The target is a bacteriophage-related protein, and the binder is a nanobody (VHH). The site is mostly helical, with a patch of leucines bordered by charged and polar side chains and a few loop residues.

Target sequence: MIEISEIREQLRIEPEETSDALLQRYLRAALRHIERRTNRKLYPAGETLPADAPDNALQLDDDLVLAALLLIGHFDENRSDSTAAAIRSIPMGATALTEPYRWFYDS

Starting nanobody: QLQLVESGGGLVQAGGSMRLSCAASGSGDYLGSGWHRQAPGKQRELVAAILGTVTAYDDSVKGRFTISRDNTKNTVYLQMNSLKVEDTAVYYCARVARRTYSFAYWGQGTQVTVSS

Folding the sequences together gives this model.
């Protein structure tokens, strides 16, 4: 989805600040948060969707990559907080980037 | 203290082009930049953002607007092409604070008016 080396470059996070394992955990949390907010199932960019992909499948576009990066940074800065508390304080910029991709089931 | 100054706004005919500039001065630690706009009677909305090499745009401006930066001048630009009357708004530049990963530093805004 997003390489750890890219996360470090974009957010300026050194290995002694946050381990690869912890950044992977933050990446998973960020992607799960985006999926829940958009009601979408996320897939890697530049790949063909699987034949069994759901109707709400969405390939990770640059807008969502930027949203994920902001979320990862937010989680890293608030790692002493519970996951629920960190989710409640998510920055407006990350939220705004996901809004156009929200999937609404028709009535 | 980080200070942001927008410039380049004004009146332009529909279909025209305009470039906004946002120069930063003073001290501050930030990772990225964005442009927001607020039309009369509307809520402020994100138009474009850049963080590192990643850019993002609101759907209403994709293909028409381009965000870019010049790190040697500590300046962020918004190139606006194929302007529509609906693009009329006050445009604000902002910086993403490294500490909070949120748009925490804001300029005073510059008016863009697109006439038909």
């Amino acid at each position: 989805m997003i390489e750890i080396s890219e996360i470090r470059e974009q957010l300026r996070i050194e290995p002694e600040e946050t381990s690869d394992a912890l950044l992977q955990r933050y990446l998973r949390a960020a992607l799960r948060h985006i999926e829940r907010r958009t009601n979408r199932k996320l897939y890697p960019a530049g790949e063909t969707l699987p034949a069994d992909a759901p109707d709400n499948a969405l390939q990770l576009d640059d807008d969502l990559v930027l949203a994920a990066l902001l979320l990862i940074g937010h989680f890293d800065e608030n790692r002493s907080d519970s996951t629920a508390a960190a989710i409640r304080s998510i920055p407006m910029g990350a939220t705004a980037l996901t809004e156009p991709y929200r999937w609404f089931y028709d009535s | 203290q980080l200070q942001l100054v927008e410039s380049g706004g004004g009146l332009v005919q529909a279909g025209g082009s305009m470039r906004l500039s946002c120069a930063a001065s003073g001290s501050g630690d930030y990772l990225g930049s964005g442009w927001h706009r607020q039309a009369p009677g509307k809520q402020r909305e994100l138009v474009a953002a850049i963080l590192g090499t990643v850019t993002a745009y609101d759907d209403s401006v994709k293909g028409r607007f381009t965000i870019s930066r010049d790190n040697t001048k500590n300046t962020v630009y918004l190139q606006m092409n194929s302007l529509k009357v609906e693009d009329t708004a006050v445009y604000y530049c902002a910086r993403v604070a490294r500490r909070t990963y949120s748009f925490a530093y804001w300029g005073q805004g510059t008016q863009v008016t697109v006439s038909s």

All structures and binding outcomes here are computer predictions, and none has been measured. Residues are numbered sequentially along each chain, without an antibody numbering scheme. Each trial makes one or two swaps in the incumbent, the best design so far. The first incumbent is the starting nanobody, which cannot be placed reliably on the target.

## Trial 1: S102D

S102D, in CDR3, is predicted to improve binding greatly. The nanobody now has a defined pose, with D102 lying against target P91 and M92 and hydrogen-bonding to the backbone of M92 and G93. A carboxylate can accept hydrogen bonds from neighbouring backbone amides, so it probably anchors this stretch better than serine's hydroxyl. The variant becomes the incumbent.

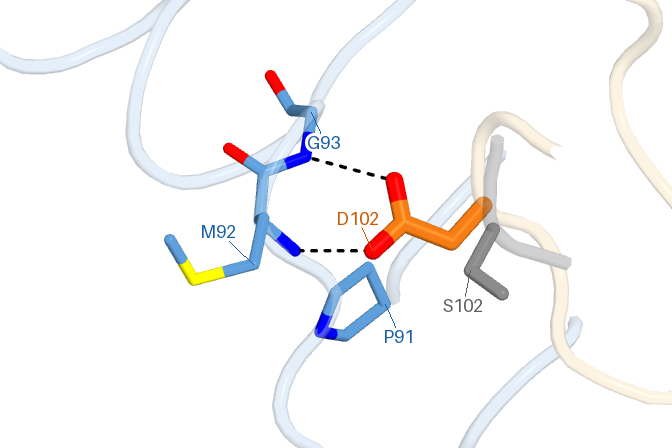
S102D beside target P91, M92 and G93, with the old side chain gray, the new one orange and target residues blue. In every panel, a dashed line is a polar contact in that particular model; the discussion ignores those that don't recur across predictions.

## Trial 2: A56I/F103Y

Together, A56I in CDR2 and F103Y in CDR3 are predicted to impair binding severely. In the incumbent, A56 sits against target D63 and L66, and F103 against target G93. The variant has no dependable pose. Both swaps add bulk where space may be tight, but either could be responsible, and neither is kept.

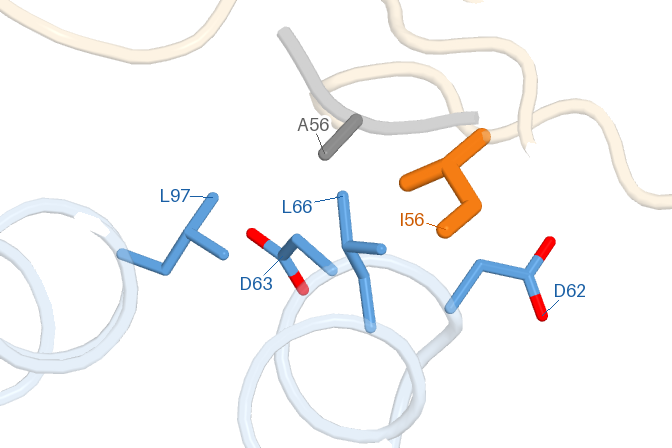
A56I with target D62, D63, L66 and L97.

## Trial 3: L31P/L51D

L31P in CDR1 with L51D in CDR2 is predicted to impair binding sharply, and the incumbent stays. Before the swaps, L31 meets target L11, while L51 rests on target Q10, L66 and L70. Afterwards the nanobody's placement is uncertain. Burying a charge among leucines is a plausible cost, though proline could also disturb CDR1.

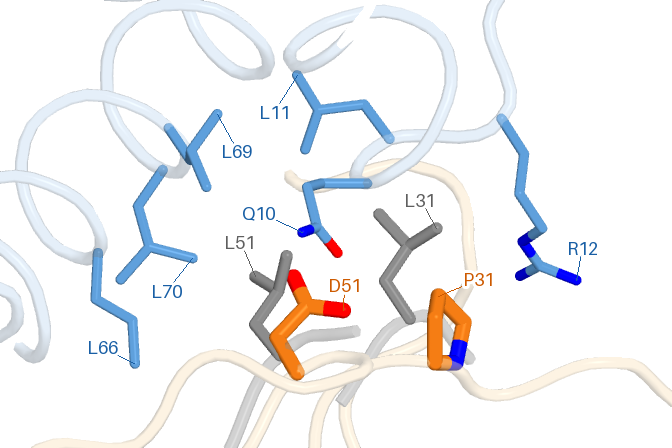
L51D and L31P laid onto the incumbent's pose, with target Q10, L11, R12, L66, L69 and L70.

## Trial 4: V96Y/D102R

The CDR3 pair V96Y/D102R is predicted to impair binding heavily and is dropped. The incumbent's V96 only grazes target L70, while its D102 bonds to the backbone of target M92 and G93. No reliable pose remains in the variant. Arginine cannot accept hydrogen bonds as aspartate does, and tyrosine may be too large at 96, but the two effects cannot be separated.

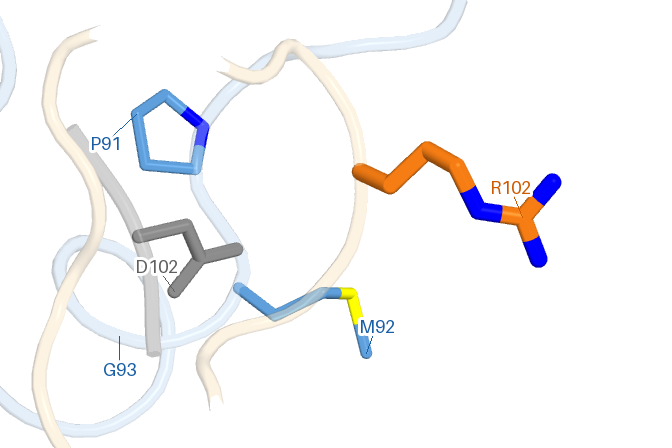
D102R laid onto the incumbent's pose, near target P91, M92 and G93.

## Trial 5: Y30E/D102Y

Combining Y30E in CDR1 with D102Y in CDR3 is predicted to impair binding greatly. The incumbent's Y30 bonds to target R12 through its backbone, which glutamate could in principle also do. That makes loss of the D102 carboxylate beside target M92 and G93 the likelier cause, although the variant has no trustworthy pose to confirm it. Both swaps are discarded.

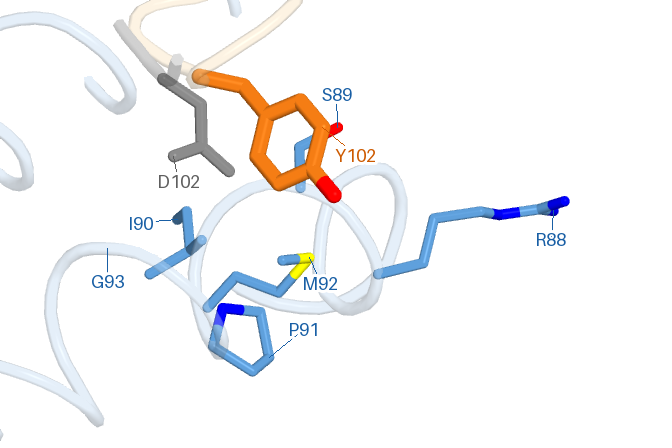
D102Y beside the target stretch from R88 to G93.

## Trial 6: V54G

V54G, in CDR2, is predicted to impair binding by a wide margin. Valine nestles among target Q10, D62, V65 and L66, and with glycine the nanobody has no settled position. Removing the side chain probably leaves a gap in the packing and may loosen the loop. V54 stays.

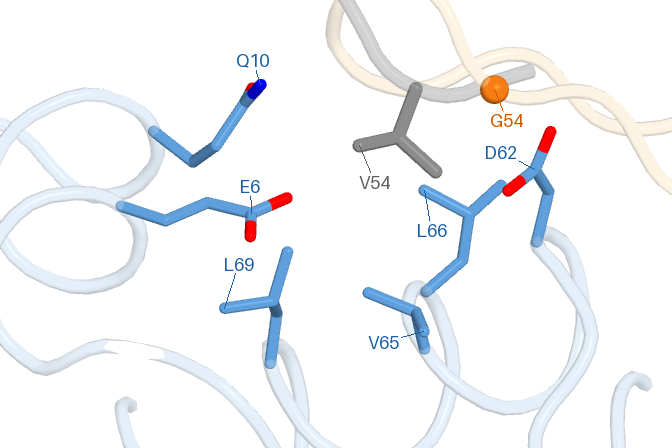
V54G among target E6, Q10, D62, V65, L66 and L69.

## Trial 7: I50F

The CDR2 swap I50F leaves predicted binding about the same. Either residue only brushes target L66. Nearby, binder L31 shifts from target L11 to R12, binder L51 trades target Q10 for L69, and binder R98 gains packing against target R12, while binder Y57 loses its backbone bond to target D63. The rearrangement brings no clear gain, so I50 is retained.

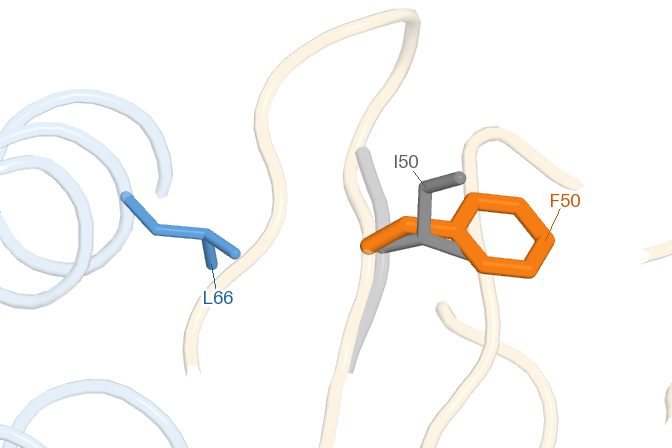
I50F next to target L66.

## Trial 8: T55S/V96Y

T55S in CDR2 plus V96Y in CDR3 is predicted to impair binding severely, leaving the incumbent in place. Both original residues make only light contact, T55 with target D62, D63 and L66, and V96 with target L70. The variant cannot be placed with confidence. V96Y is shared with trial 4, which suggests that the ring does not fit, though neither trial tests it alone.

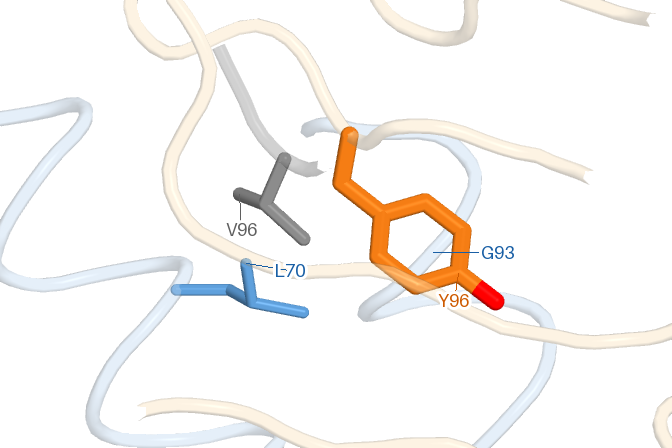
V96Y with target L70 and G93.

## Trial 9: Y101K

On its own, Y101K in CDR3 is predicted to impair binding greatly. The tyrosine lies across target L11, L70 and G73, and lysine leaves no convincing pose. This largely nonpolar surface probably suits a broad ring much better than a flexible, charged chain. The incumbent keeps Y101.

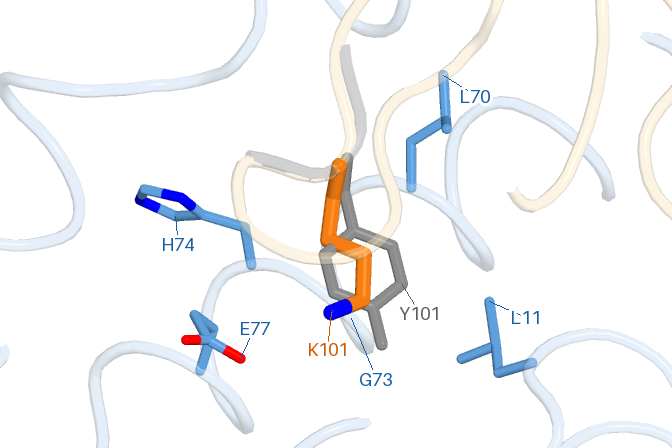
Y101K with target L11, L70, G73, H74 and E77.

## Trial 10: V96I

V96I, in CDR3, is predicted to improve binding and is carried forward. Where valine only just reaches target L70, isoleucine makes full contact, and binder L51 also gains contact with target L11. The extra carbon seems to fill a small hydrophobic gap while preserving the branched shape.

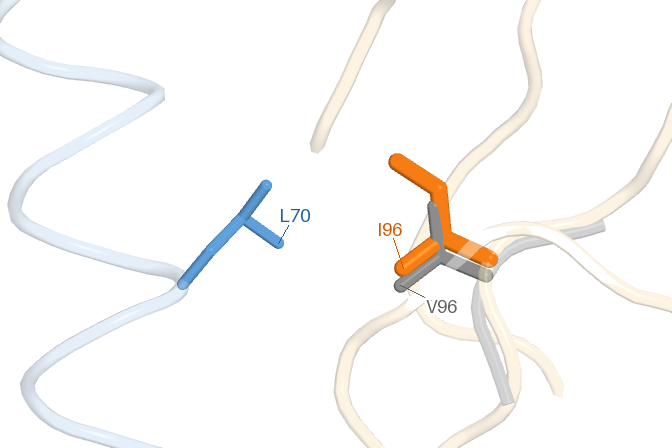
V96I beside target L70.

## Trial 11: I96M/Y101V

I96M/Y101V, both in CDR3, is predicted to impair binding sharply and is not kept. M96 still meets target L70. V101 retains target L70 and G73 and touches H74, but lacks tyrosine's contact with L11. Binder L51 also loses target L70, and binder Y57 its backbone bond to target D63. Valine may be too small to replace the ring, though methionine could share the blame.

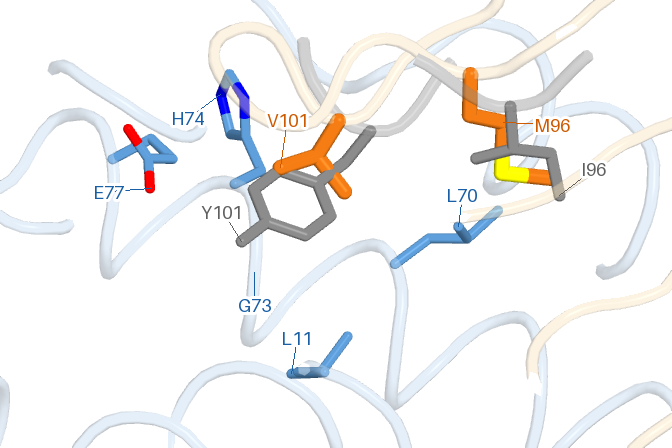
Y101V and I96M with target L11, L70, G73, H74 and E77.

## Trial 12: R98M

With R98M in CDR3, predicted binding is essentially unchanged. Binder R98 hydrogen-bonds to the backbone of target R12 but also brings the two positive charges close. Methionine only skims R12, and binder L51 loses target L11. Relief of the repulsion may offset the lost contacts. The incumbent stands.

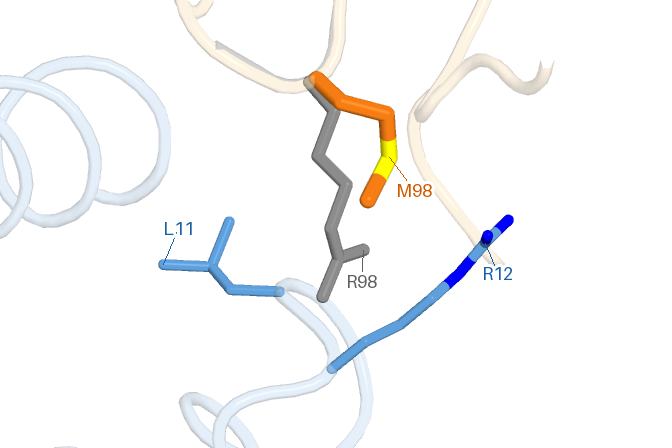
R98M near target L11 and R12.

## Trial 13: R98W

At the same position, R98W is predicted to impair binding. Tryptophan replaces the hydrogen bond with packing against target L11 and R12, and binder R99 gains contact with target E77. However, binder L51 loses target L11 and binder V54 loses target Q10. The bulky ring may gain its contacts at the expense of CDR2, and R98 stays.

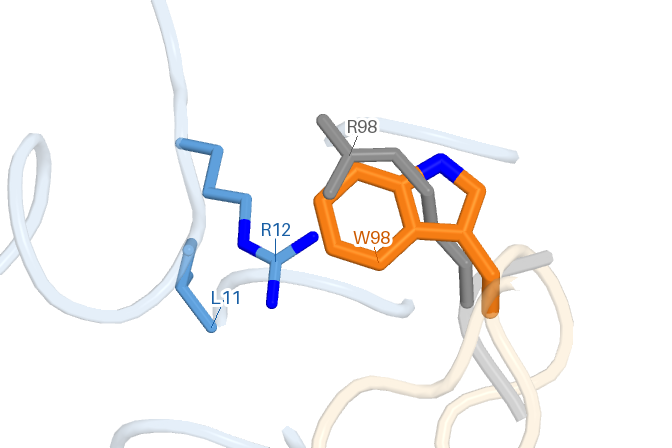
R98W near target L11 and R12.

## Trial 14: R98E/F103L

The CDR3 swaps R98E/F103L are predicted to impair binding heavily, and both are dropped. Despite its opposite charge, E98 forms no salt bridge with target R12 and loses the bond to its backbone, although binder L31 gains contact with R12. L103 only grazes target M92 and G93, where phenylalanine lay against G93. Glycine leaves room for a flat ring to approach the backbone, so losing that ring may matter, but neither swap is isolated.

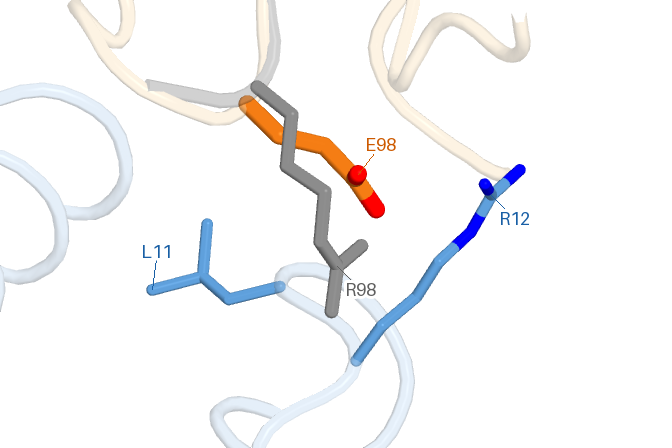
R98E near target L11 and R12.

## Trial 15: Y57R

Y57R, in CDR2, is predicted to impair binding, so tyrosine is retained. Both residues make the same backbone hydrogen bond to target D63, and the variant adds a salt bridge from binder K62 to target D61. The contacts do not explain this result.

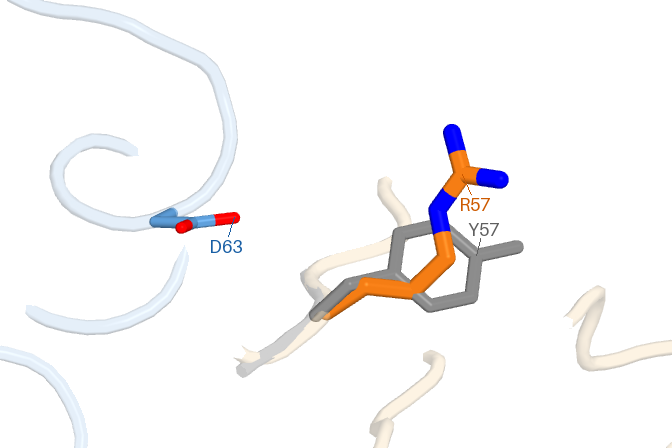
Y57R beside target D63.

## Trial 16: V54T/T55A

The adjacent CDR2 swaps V54T/T55A are predicted to impair binding. T54 keeps target D62, V65 and L66 but loses Q10, while A55 loses a light touch on target L66. Binder L51 also parts from target L70. A hydroxyl at 54 may suit this partly nonpolar surface less than valine's methyl, though T55A could contribute. The incumbent is unchanged.

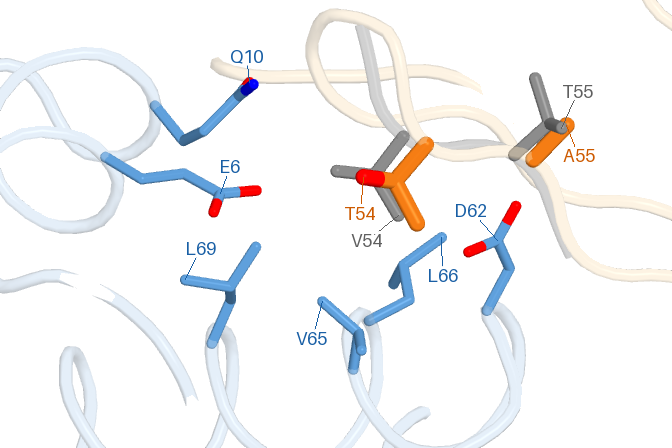
V54T and T55A with target E6, Q10, D62, V65, L66 and L69.

## Trial 17: L31P/A97D

L31P in CDR1 with A97D in CDR3 is predicted to improve binding, and this variant becomes the incumbent. Neither new residue touches the target consistently, so the effect appears indirect and cannot be assigned to either. Binder A49 gains target L66, and binder L51 and V54 both reach target L69. Position 31 gives up target L11, binder V54 leaves target D62, and binder Y30 loses its bond to target R12. Binder R98 no longer holds its charge close to R12.

The loops may be settling more closely onto the leucine patch with less repulsion. Proline's acceptance here also points to L51D as the problem in trial 3, although the surrounding sequence differs.

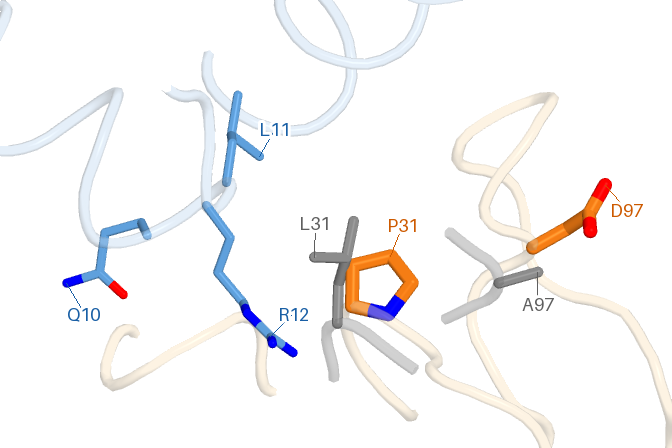
L31P and A97D with target Q10, L11 and R12.

## Trial 18: R99Y

R99Y, in CDR3, makes no clear difference to predicted binding and is not adopted. Both residues hydrogen-bond to target N78 through their own backbone, which probably explains why such different side chains are tolerated.

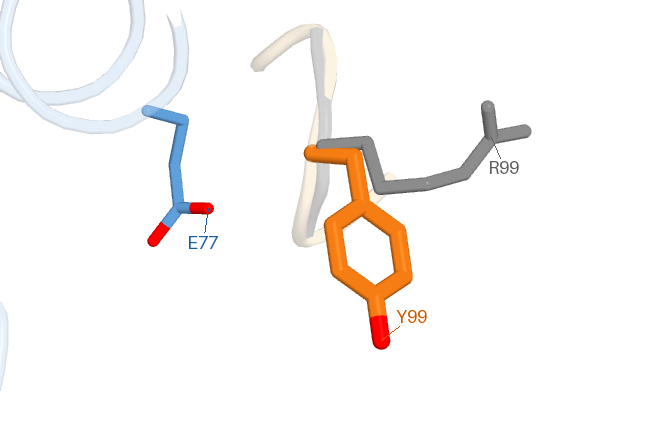
R99Y near target E77.

## Trial 19: I50A

After I50A in CDR2, predicted binding stays about level. Alanine brushes target L66 as isoleucine does, although binder A49 loses that leucine and binder L51 loses target Q10. Taken with I50F, this suggests that side-chain size matters little at 50. The incumbent remains.

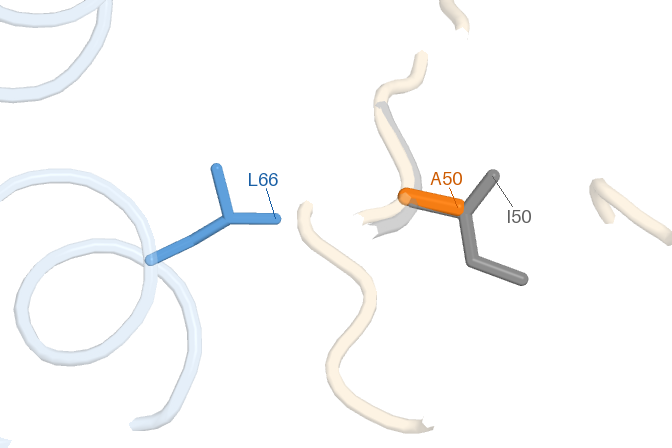
I50A next to target L66.

## What the target wants

The best design overall is the variant from trial 17, carrying L31P/V96I/A97D/S102D. It is predicted to bind far better than the start, with moderate confidence in its modelled interface.

Final nanobody: QLQLVESGGGLVQAGGSMRLSCAASGSGDYPGSGWHRQAPGKQRELVAAILGTVTAYDDSVKGRFTISRDNTKNTVYLQMNSLKVEDTAVYYCARIDRRTYDFAYWGQGTQVTVSS

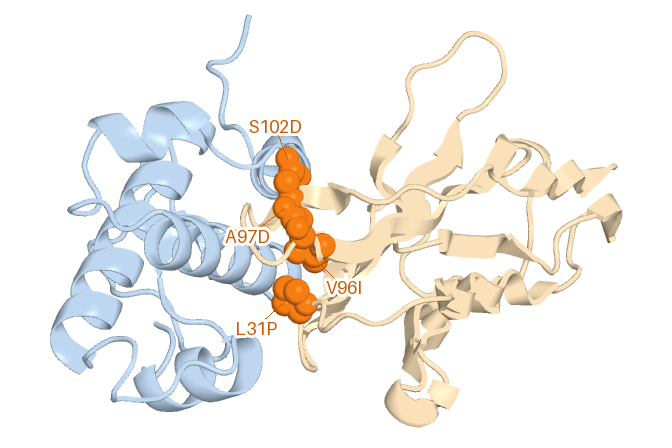
The final complex, with the target pale blue, the binder pale orange and the side chains changed from the start as orange spheres.

The predictions favor a hydrophobic centre held by polar contacts at its edges. In CDR2, L51 and V54 together cover target Q10, L11, V65, L66, L69 and L70, with the small A49 and A56 alongside. In CDR3, branched I96 meets target L70, the ring of Y101 spans target L11, L70, G73, H74 and E77, and F103 lies against target G93.

The best-supported polar choice is aspartate at binder 102, which bonds to the backbone of target M92 and G93. The final model also has salt bridges from binder D29, K62 and R98 to target R12, D63 and E77, respectively. Binder P31 and D97 are favored as a pair, while positions 50 and 99 tolerate the swaps tried.

The predictions argue against glycine at binder 54, lysine at 101, tryptophan at 98 and arginine at 57. Paired swaps suggest, less firmly, avoiding a charge at 51, tyrosine at 96, extra bulk at 56, and replacement of D102 or the rings at 101 and 103.